# Side-chain substitutions in a minibinder against HybE

The target was the [NiFe]-hydrogenase assembly chaperone HybE from Sutterellaceae.

Target sequence: MEIKPVELVRKPKPFDRDEAARAYNRSHTGQTPRPVFIREEGRLRVFQQDPAPFYEAGFREILATRMRGLPILNPRMNVKVLPFKRIGPHWFGVAVTPWSVQAVLACGDKARWKPVAAGAEIDIPLPSGPFTFLGVADSVLGQYLMCSLKSPVTDFADQAAAEAFAGVCLQLMLSKKKEDVPEDEPGEKLTPARPVKPAKSLSDPVTRRALFSDFTDGGADESH

Starting binder sequence: MYEGMTLEELQEAFQAAKKRYLKLKKEYKKSKSKKERKRLKKEMKPLYDEMEDLRIDIWMRKYF

Here is the predicted structure of the unmutated complex.
Amino acid sequence: MEIKPVELVRKPKPFDRDEAARAYNRSHTGQTPRPVFIREEGRLRVFQQDPAPFYEAGFREILATRMRGLPILNPRMNVKVLPFKRIGPHWFGVAVTPWSVQAVLACGDKARWKPVAAGAEIDIPLPSGPFTFLGVADSVLGQYLMCSLKSPVTDFADQAAAEAFAGVCLQLMLSKKKEDVPEDEPGEKLTPARPVKPAKSLSDPVTRRALFSDFTDGGADESH
Amino acid sequence: MYEGMTLEELQEAFQAAKKRYLKLKKEYKKSKSKKERKRLKKEMKPLYDEMEDLRIDIWMRKYF
Repeated sequence: MEIKPVELVRKPKPFDRDEAARAYNRSHTGQTPRPVFIREEGRLRVFQQDPAPFYEAGFREILATRMRGLPILNPRMNVKVLPFKRIGPHWFGVAVTPWSVQAVLACGDKARWKPVAAGAEIDIPLPSGPFTFLGVADSVLGQYLMCSLKSPVTDFADQAAAEAFAGVCLQLMLSKKKEDVPEDEPGEKLTPARPVKPAKSLSDPVTRRALFSDFTDGGADESH
Repeated sequence: MYEGMTLEELQEAFQAAKKRYLKLKKEYKKSKSKKERKRLKKEMKPLYDEMEDLRIDIWMRKYF
């Protein structure tokens, strides 16, 4: 008995992003689209260990290329990606860039990962409650889910303030709810129980899931 | 993390933790001793945390 190789060619031919950009430009208004380099055309990357070094290197590449010199950048900030934590079979972390602070959910097990189209929304249960994530297909970073935590970041005084904010976000998003009556096994639809137990710490200036979702997509109603 | 467990094993672990948690909670409600209630709460906390972790893993396995 021989198992035929069902694996696709290890690297399918890359999408020609420059030709797609030229074709788009020929069919649209006088605005010249910026070429976007898709090295792996938004490939889903599967991580066996902490993805933070990969995302940190990738965000630095993005900063040096397509984000270079843009006025939305906070010049007092750099790229820093906090160590990821396991969440289920996947990886959850927070990235600091000069244009945003964002949460990242990265694939740890391909068999347990639902493809999400770029810009599409999905609610993900975190220990503190469900959050709405967006699908991303990035030419440098590949496929992942993101949740914007702060954008713009122009009001951070320095990198240390931004990293402290990111650390607080990571801690709050992964904080288990206060002891309650245990619920049964989860159903597929997430019914957002509003995070009604604000922490009493100095690090709780921001309402957790609902506020973060409002900043990124303008609607807490989507999280519920 | 429950790496290596099957969905059925996760579900069994969840139900076991829930059953034990609820038993301790009944004892907590019946207890008149502040010392015993404090001890019961200390035993209940890790079970609650385990159930929450298991719920996320189960959801991810079933729906994501």

All structures and outcomes described here were computed, and none was measured.

## The binder's second helix and its neighbors

The first step changed binder Met60, which rested against target Pro89, to Phe. Following this substitution, the complex showed greatly improved predicted binding, and the variant became the baseline. Phe60 kept the proline contact and also reached target His90 and Leu105, while binder Trp59 gained target Ile124. The broad, rigid ring probably filled this largely nonpolar site better than the flexible methionine.

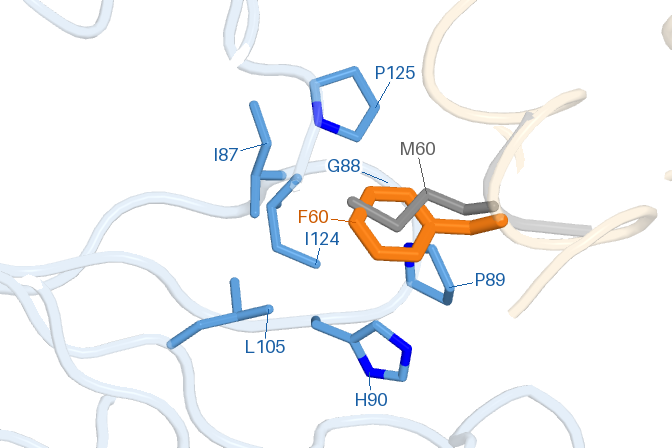
Met60 to Phe, with the old side chain gray, the new one orange and target residues, including Pro89, His90 and Leu105, blue. In every panel, a dashed line is a polar contact in that particular model; the text counts only contacts that most of the models share.

The next step combined Glu3 to Met, Phe14 to Asn and Phe60 to Asn. Binder Glu3 had formed a salt bridge with target Arg86, Phe14 had lain against target Asp184 and Glu185, and Phe60 had filled the site just described. The variant was predicted to bind far more loosely and was dropped. It could not be placed reliably on the target. Trading two aromatic rings for small amides plausibly removed too much packing surface.

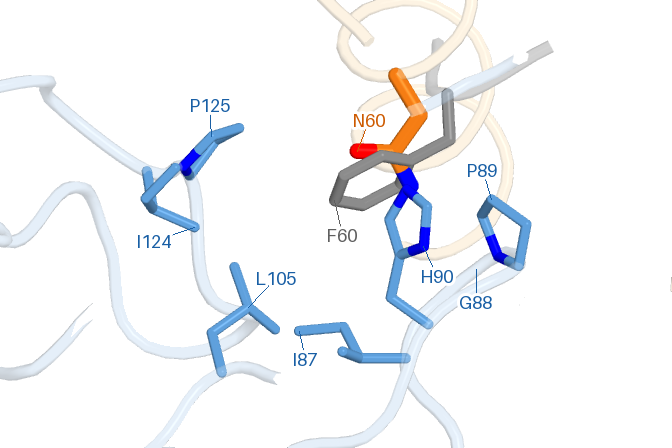
Phe60 to Asn, beside target Pro89, His90 and Leu105.

Tyr48 to Phe, Arg61 to Ile and Lys62 to Ser followed. Binder Tyr48 had touched target Glu179 and Pro182, Arg61 had sat against the like-charged target Arg112, and Lys62 had grazed target Glu185. In the model, this binder bound much more weakly than the baseline. It shifted, with Phe48 meeting target Lys178, Ile61 staying on Arg112 and Ser62 lacking a partner. Lost contacts with target Arg86 and Glu185 may have contributed, but no single substitution could be blamed.

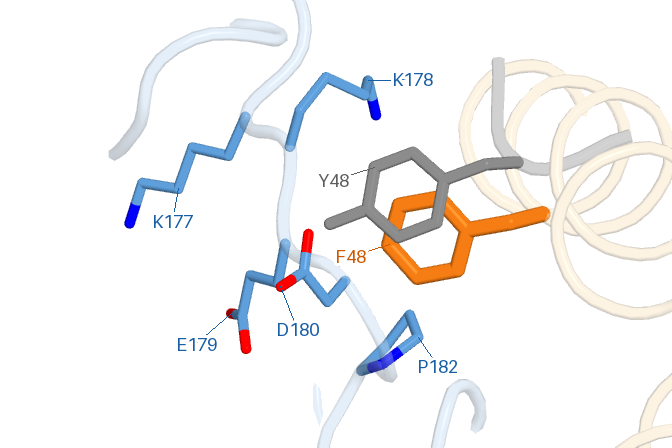
Tyr48 to Phe, near target Lys178, Glu179 and Pro182.

Another step joined Gln11 to Asp, Trp59 to Phe and Arg61 to Glu. Binder Gln11 had hydrogen-bonded to target Glu185, and Arg61 had bordered target Arg112. Trp59 had spanned target Ile124, Pro125, Pro186 and Leu190 while bonding to the backbone of Glu188. These changes were expected to leave the binder less able to bind. Glu61 gained a salt bridge to Arg112, but the pose moved, Asp11 had no stable partner and Phe59 retained only Ile124 and Pro125. The new charge pair apparently could not offset the contacts lost along the target's acidic loop around Glu185.

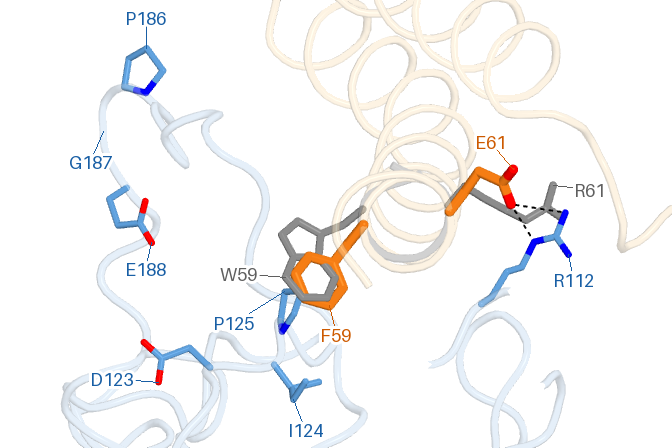
Trp59 to Phe and Arg61 to Glu, with target Arg112, Ile124, Pro125 and Pro186.

## The amino terminus and the center of the interface

Met1 to Ser, Glu3 to Asp and Glu52 to Val came next. Binder Met1 had lacked a consistent contact, Glu3 had paired with target Arg86, and Glu52 had leaned on target Lys176. After these substitutions, the complex showed improved predicted binding, and all three were carried forward. Ser1 brushed Arg86, Asp3 preserved the salt bridge, and Val52 touched target Pro127 as well as Lys176. Added nonpolar packing was a plausible cause, although the valine was never tested alone.

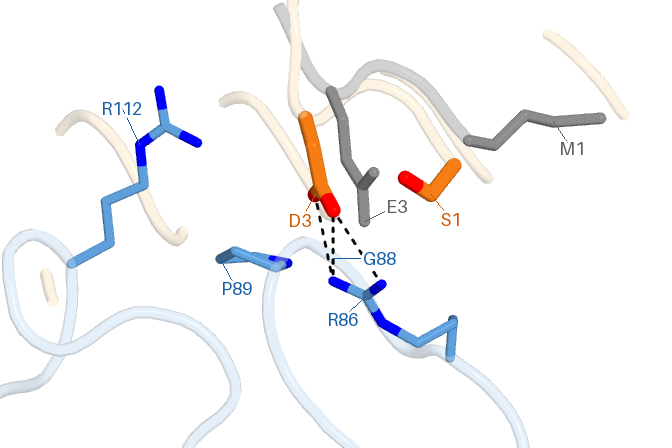
Glu3 to Asp and Met1 to Ser, near target Arg86 and Pro89.

The following step made Tyr21 to Phe, Arg55 to Lys and Tyr63 to Arg. Binder Tyr21 had contacted target Val181, Arg55 target Pro182 and Pro186, and Tyr63 target Gly187 and Glu188. Modelled binding was looser than the baseline's. In a shifted pose, Phe21 and Lys55 held no lasting contacts, and Arg63 only skimmed target Lys114. Keeping a ring at position 21 and a positive charge at 55 seemed insufficient to hold the acidic loop in this combination.

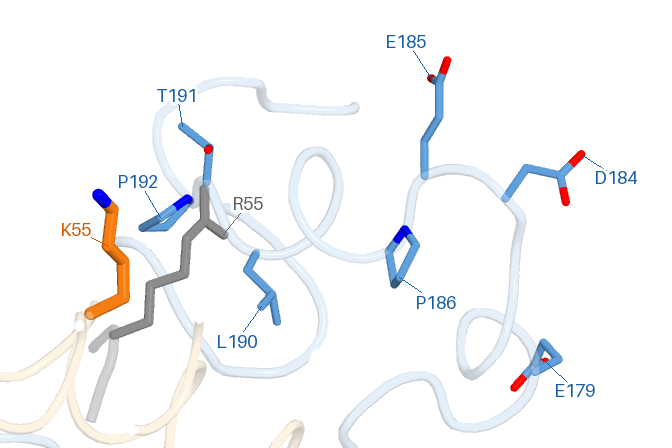
Arg55 to Lys, with target Asp184, Glu185 and Pro186.

## Around target Arg112 and Lys176

Binder Arg61, still lying against target Arg112, was then changed to Gln alone. This variant was computed to bind about as strongly as the baseline, which was retained. Gln61 kept the contact without the positive charge, suggesting that repulsion between the arginines had cost little.

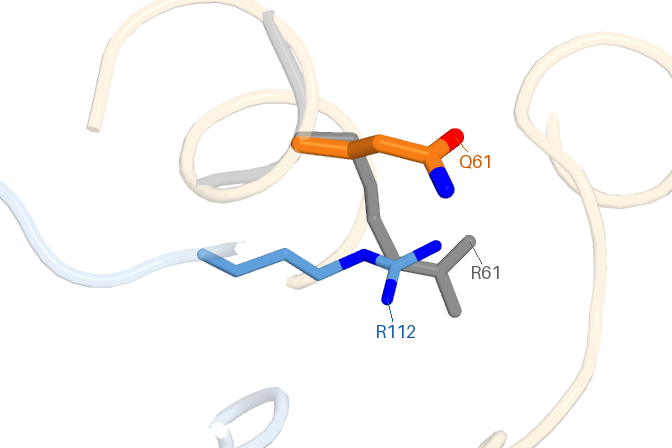
Arg61 to Gln, beside target Arg112.

Tyr48 to Arg, Asp49 to Lys and Trp59 to Phe were tried together. Binder Tyr48 had touched target Lys176 and Pro182, Asp49 had also met Lys176, and Trp59 had linked the target's Ile124 strand to its acidic loop. The prediction left this binder far less able to bind. Arg48 bonded to the backbone of target Lys176 and Lys178, and Lys49 stayed against Lys176. Phe59 kept the packing but, lacking the indole NH, lost the bond to target Glu188. That loss and the extra positive charge beside target lysines were both possible causes.

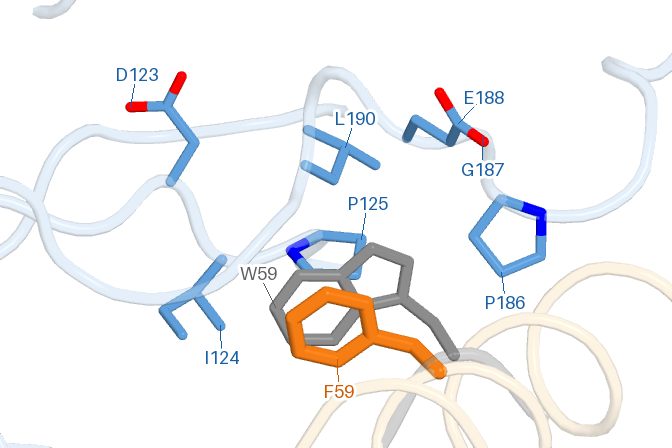
Trp59 to Phe, among target Ile124, Pro125, Pro186 and Glu188.

Next came Gln11 to Ser, Asp49 to Glu and Arg61 to Ala, at binder positions that had contacted target Glu185, Lys176 and Arg112, respectively. With these substitutions, the complex showed improved computed binding, and the variant became the baseline. Each new residue kept its predecessor's partner. Binder Gln15 gained a hydrogen bond to target Glu185, and the backbone of binder Met5 gained one to target Arg112. Smaller side chains at 11 and 61 may have made room for these bonds, but the individual effects were not separated.

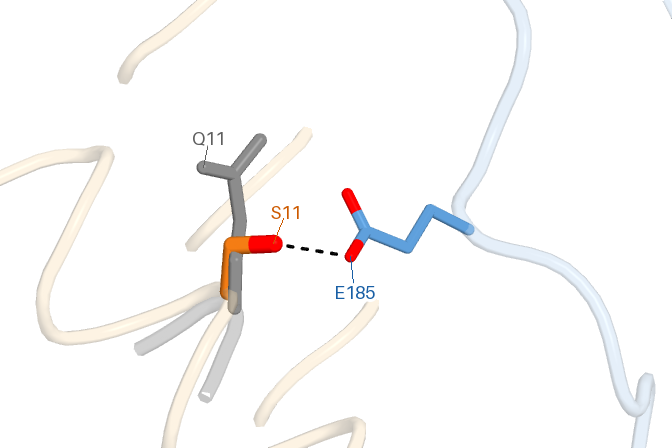
Gln11 to Ser, beside target Glu185.

## The acidic loop and the interface rim

Binder Gln15, now hydrogen-bonded to target Glu185, was changed to Leu. The variant was predicted to bind more loosely. Leu15 found no stable partner, and as the binder moved, its Ser11 lost the bond to Glu185 and its Phe14 left target Glu183 and Asp184. Because a leucine side chain cannot form hydrogen bonds, the result suggested that the glutamine helped position this loop.

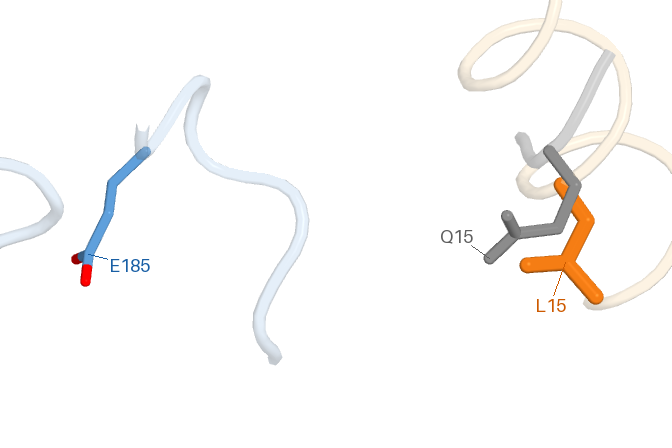
Gln15 to Leu, beside target Glu185.

Asp3 to Glu, Leu22 to Lys and Arg55 to Met were then combined. Binder Asp3 had paired with target Arg86, and Leu22 had grazed target Glu183. Arg55 had lain along target Pro182 and Pro186 and bonded to the backbone of Asp184. As modelled, this binder bound more weakly than the baseline. The pose changed, and Lys22 formed a salt bridge with target Glu185, but Glu3 disengaged and Met55 only brushed target Gly187 and Thr191. Since Glu3 had paired with Arg86 in earlier baselines, losing Arg55 seemed a likelier cause.

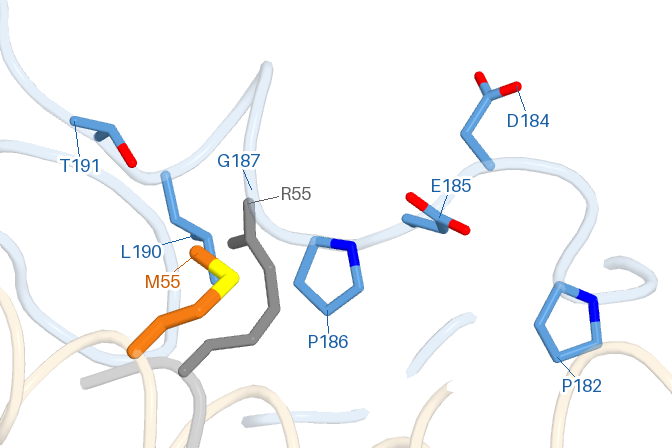
Arg55 to Met, with target Pro182, Asp184, Pro186 and Thr191.

A further step made Met51 to Leu, Asp57 to Glu and Ala61 to Lys, where the binder had touched target Val181, Gly88 and Arg112, respectively. The variant was expected to be much less able to bind. Leu51 scarcely reached Val181, Glu57 added a salt bridge to Arg112, and Lys61 brought positive charge near that same arginine. Binder Asp3, Met5 and Lys25 lost their polar links to the target. Given the neutral result of Arg61 to Gln, these wider losses probably mattered more than repulsion alone.

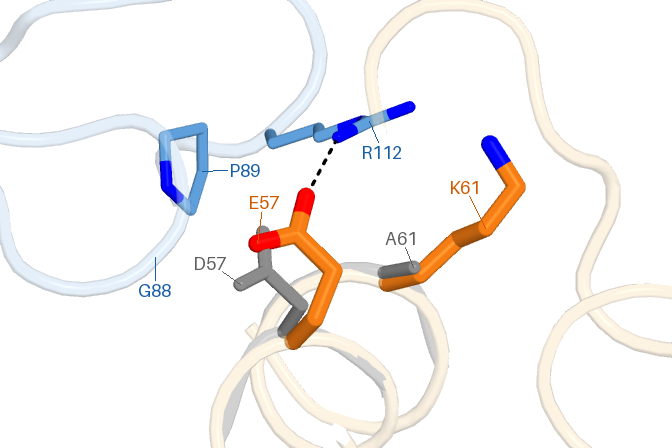
Asp57 to Glu and Ala61 to Lys, with target Gly88, Pro89 and Arg112.

Met5 to Gln, Tyr21 to Trp and Leu22 to His followed. The backbone of binder Met5 had bonded to target Arg112, while Tyr21 and Leu22 had made glancing contact with target Lys178 and Glu183, respectively. Following these changes, the complex showed impaired predicted binding. Gln5 kept the backbone bond, Trp21 settled against target Val181, and His22 had no regular partner. Salt bridges to target Arg86 and Glu183 disappeared, for reasons the local contacts did not explain.

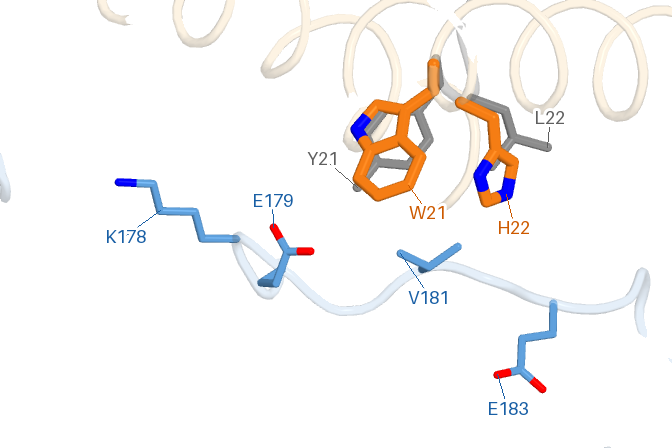
Tyr21 to Trp and Leu22 to His, near target Lys178, Val181 and Glu183.

## The nonpolar surface around target Ile124

Glu49 to Leu, Phe60 to Ala and Phe64 to Glu made up the next step. Binder Glu49 had touched target Lys176, and Phe60 target Pro89, His90, Leu105 and Ile124. Phe64 had nestled among target Trp113, Lys114, Val116, Ile122 and Ile124. Predicted binding was far looser, and no dependable arrangement of the complex emerged. Removing both rings and presenting a carboxylate to a hydrophobic site probably dismantled the main anchor.

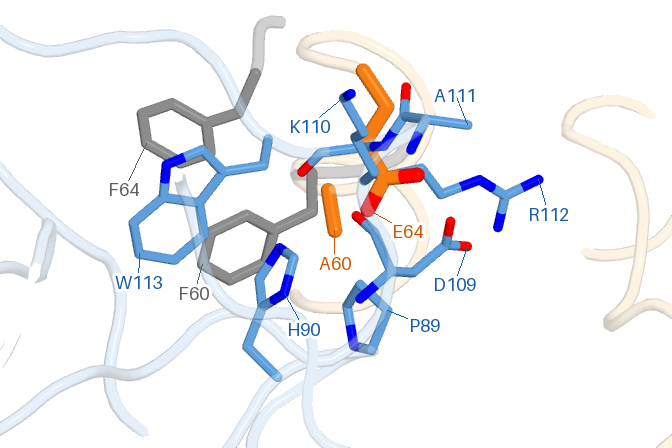
Phe64 to Glu and Phe60 to Ala, laid onto the baseline's pose beside target Pro89, His90 and Trp113.

Phe14 to Asn, Val52 to Asp and Phe60 to Tyr were also combined. Binder Phe14 had covered target Glu183 through Glu185, Val52 had met target Pro127 and Lys176, and Phe60 had occupied the site by target Leu105. This binder was computed to bind much more weakly than the baseline, and its placement was too uncertain to assign contacts. The lost ring, the charge near Pro127 or a poorly accommodated tyrosine hydroxyl could each have contributed.

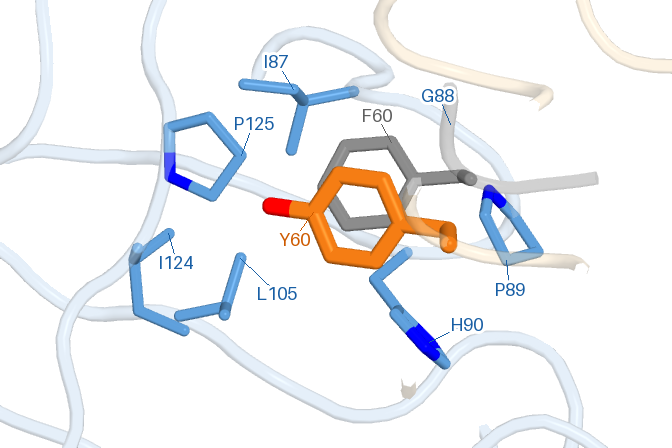
Phe60 to Tyr, among target Pro89, His90, Leu105 and Ile124.

## The interface as a whole

The best design carried Met1 to Ser, Glu3 to Asp, Gln11 to Ser, Asp49 to Glu, Glu52 to Val, Met60 to Phe and Arg61 to Ala. It was predicted to bind far better than the starting binder, with a confidently modelled interface.

Final binder sequence: SYDGMTLEELSEAFQAAKKRYLKLKKEYKKSKSKKERKRLKKEMKPLYEEMVDLRIDIWFAKYF

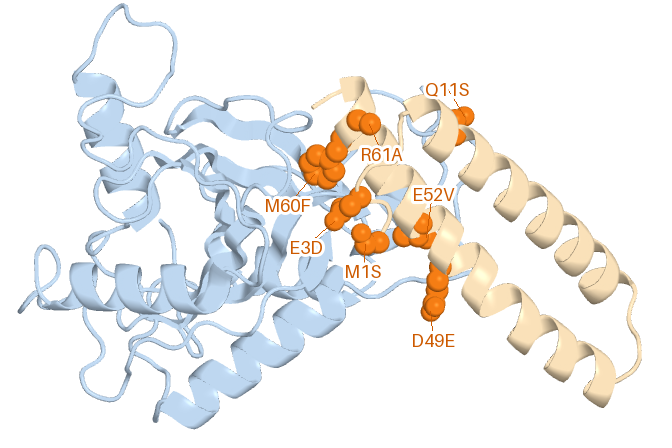
The final complex, with the target pale blue, the binder pale orange and side chains differing from the start as orange spheres.

The predictions favored a binder with an aromatic cluster of Trp59, Phe60 and Phe64 around target Ile124, extended by nonpolar Val52 and Ile56 near target Pro127. Phe60 had the clearest individual support. Along the target's acidic loop, they favored hydrogen-bond donors at binder positions 11 and 15, a ring at 14 and 63, and arginine at 55, although only Gln15 was tested alone. Complementary charges completed the best model, with binder Asp3 and Asp53 facing target Arg86 and Lys176, and binder Lys18 and Lys25 facing target Asp184 and Glu183.

The predictions disfavored combinations that shrank the aromatic anchors or made them polar, placed positive residues beside target Lys176, or gained one salt bridge while giving up several established contacts.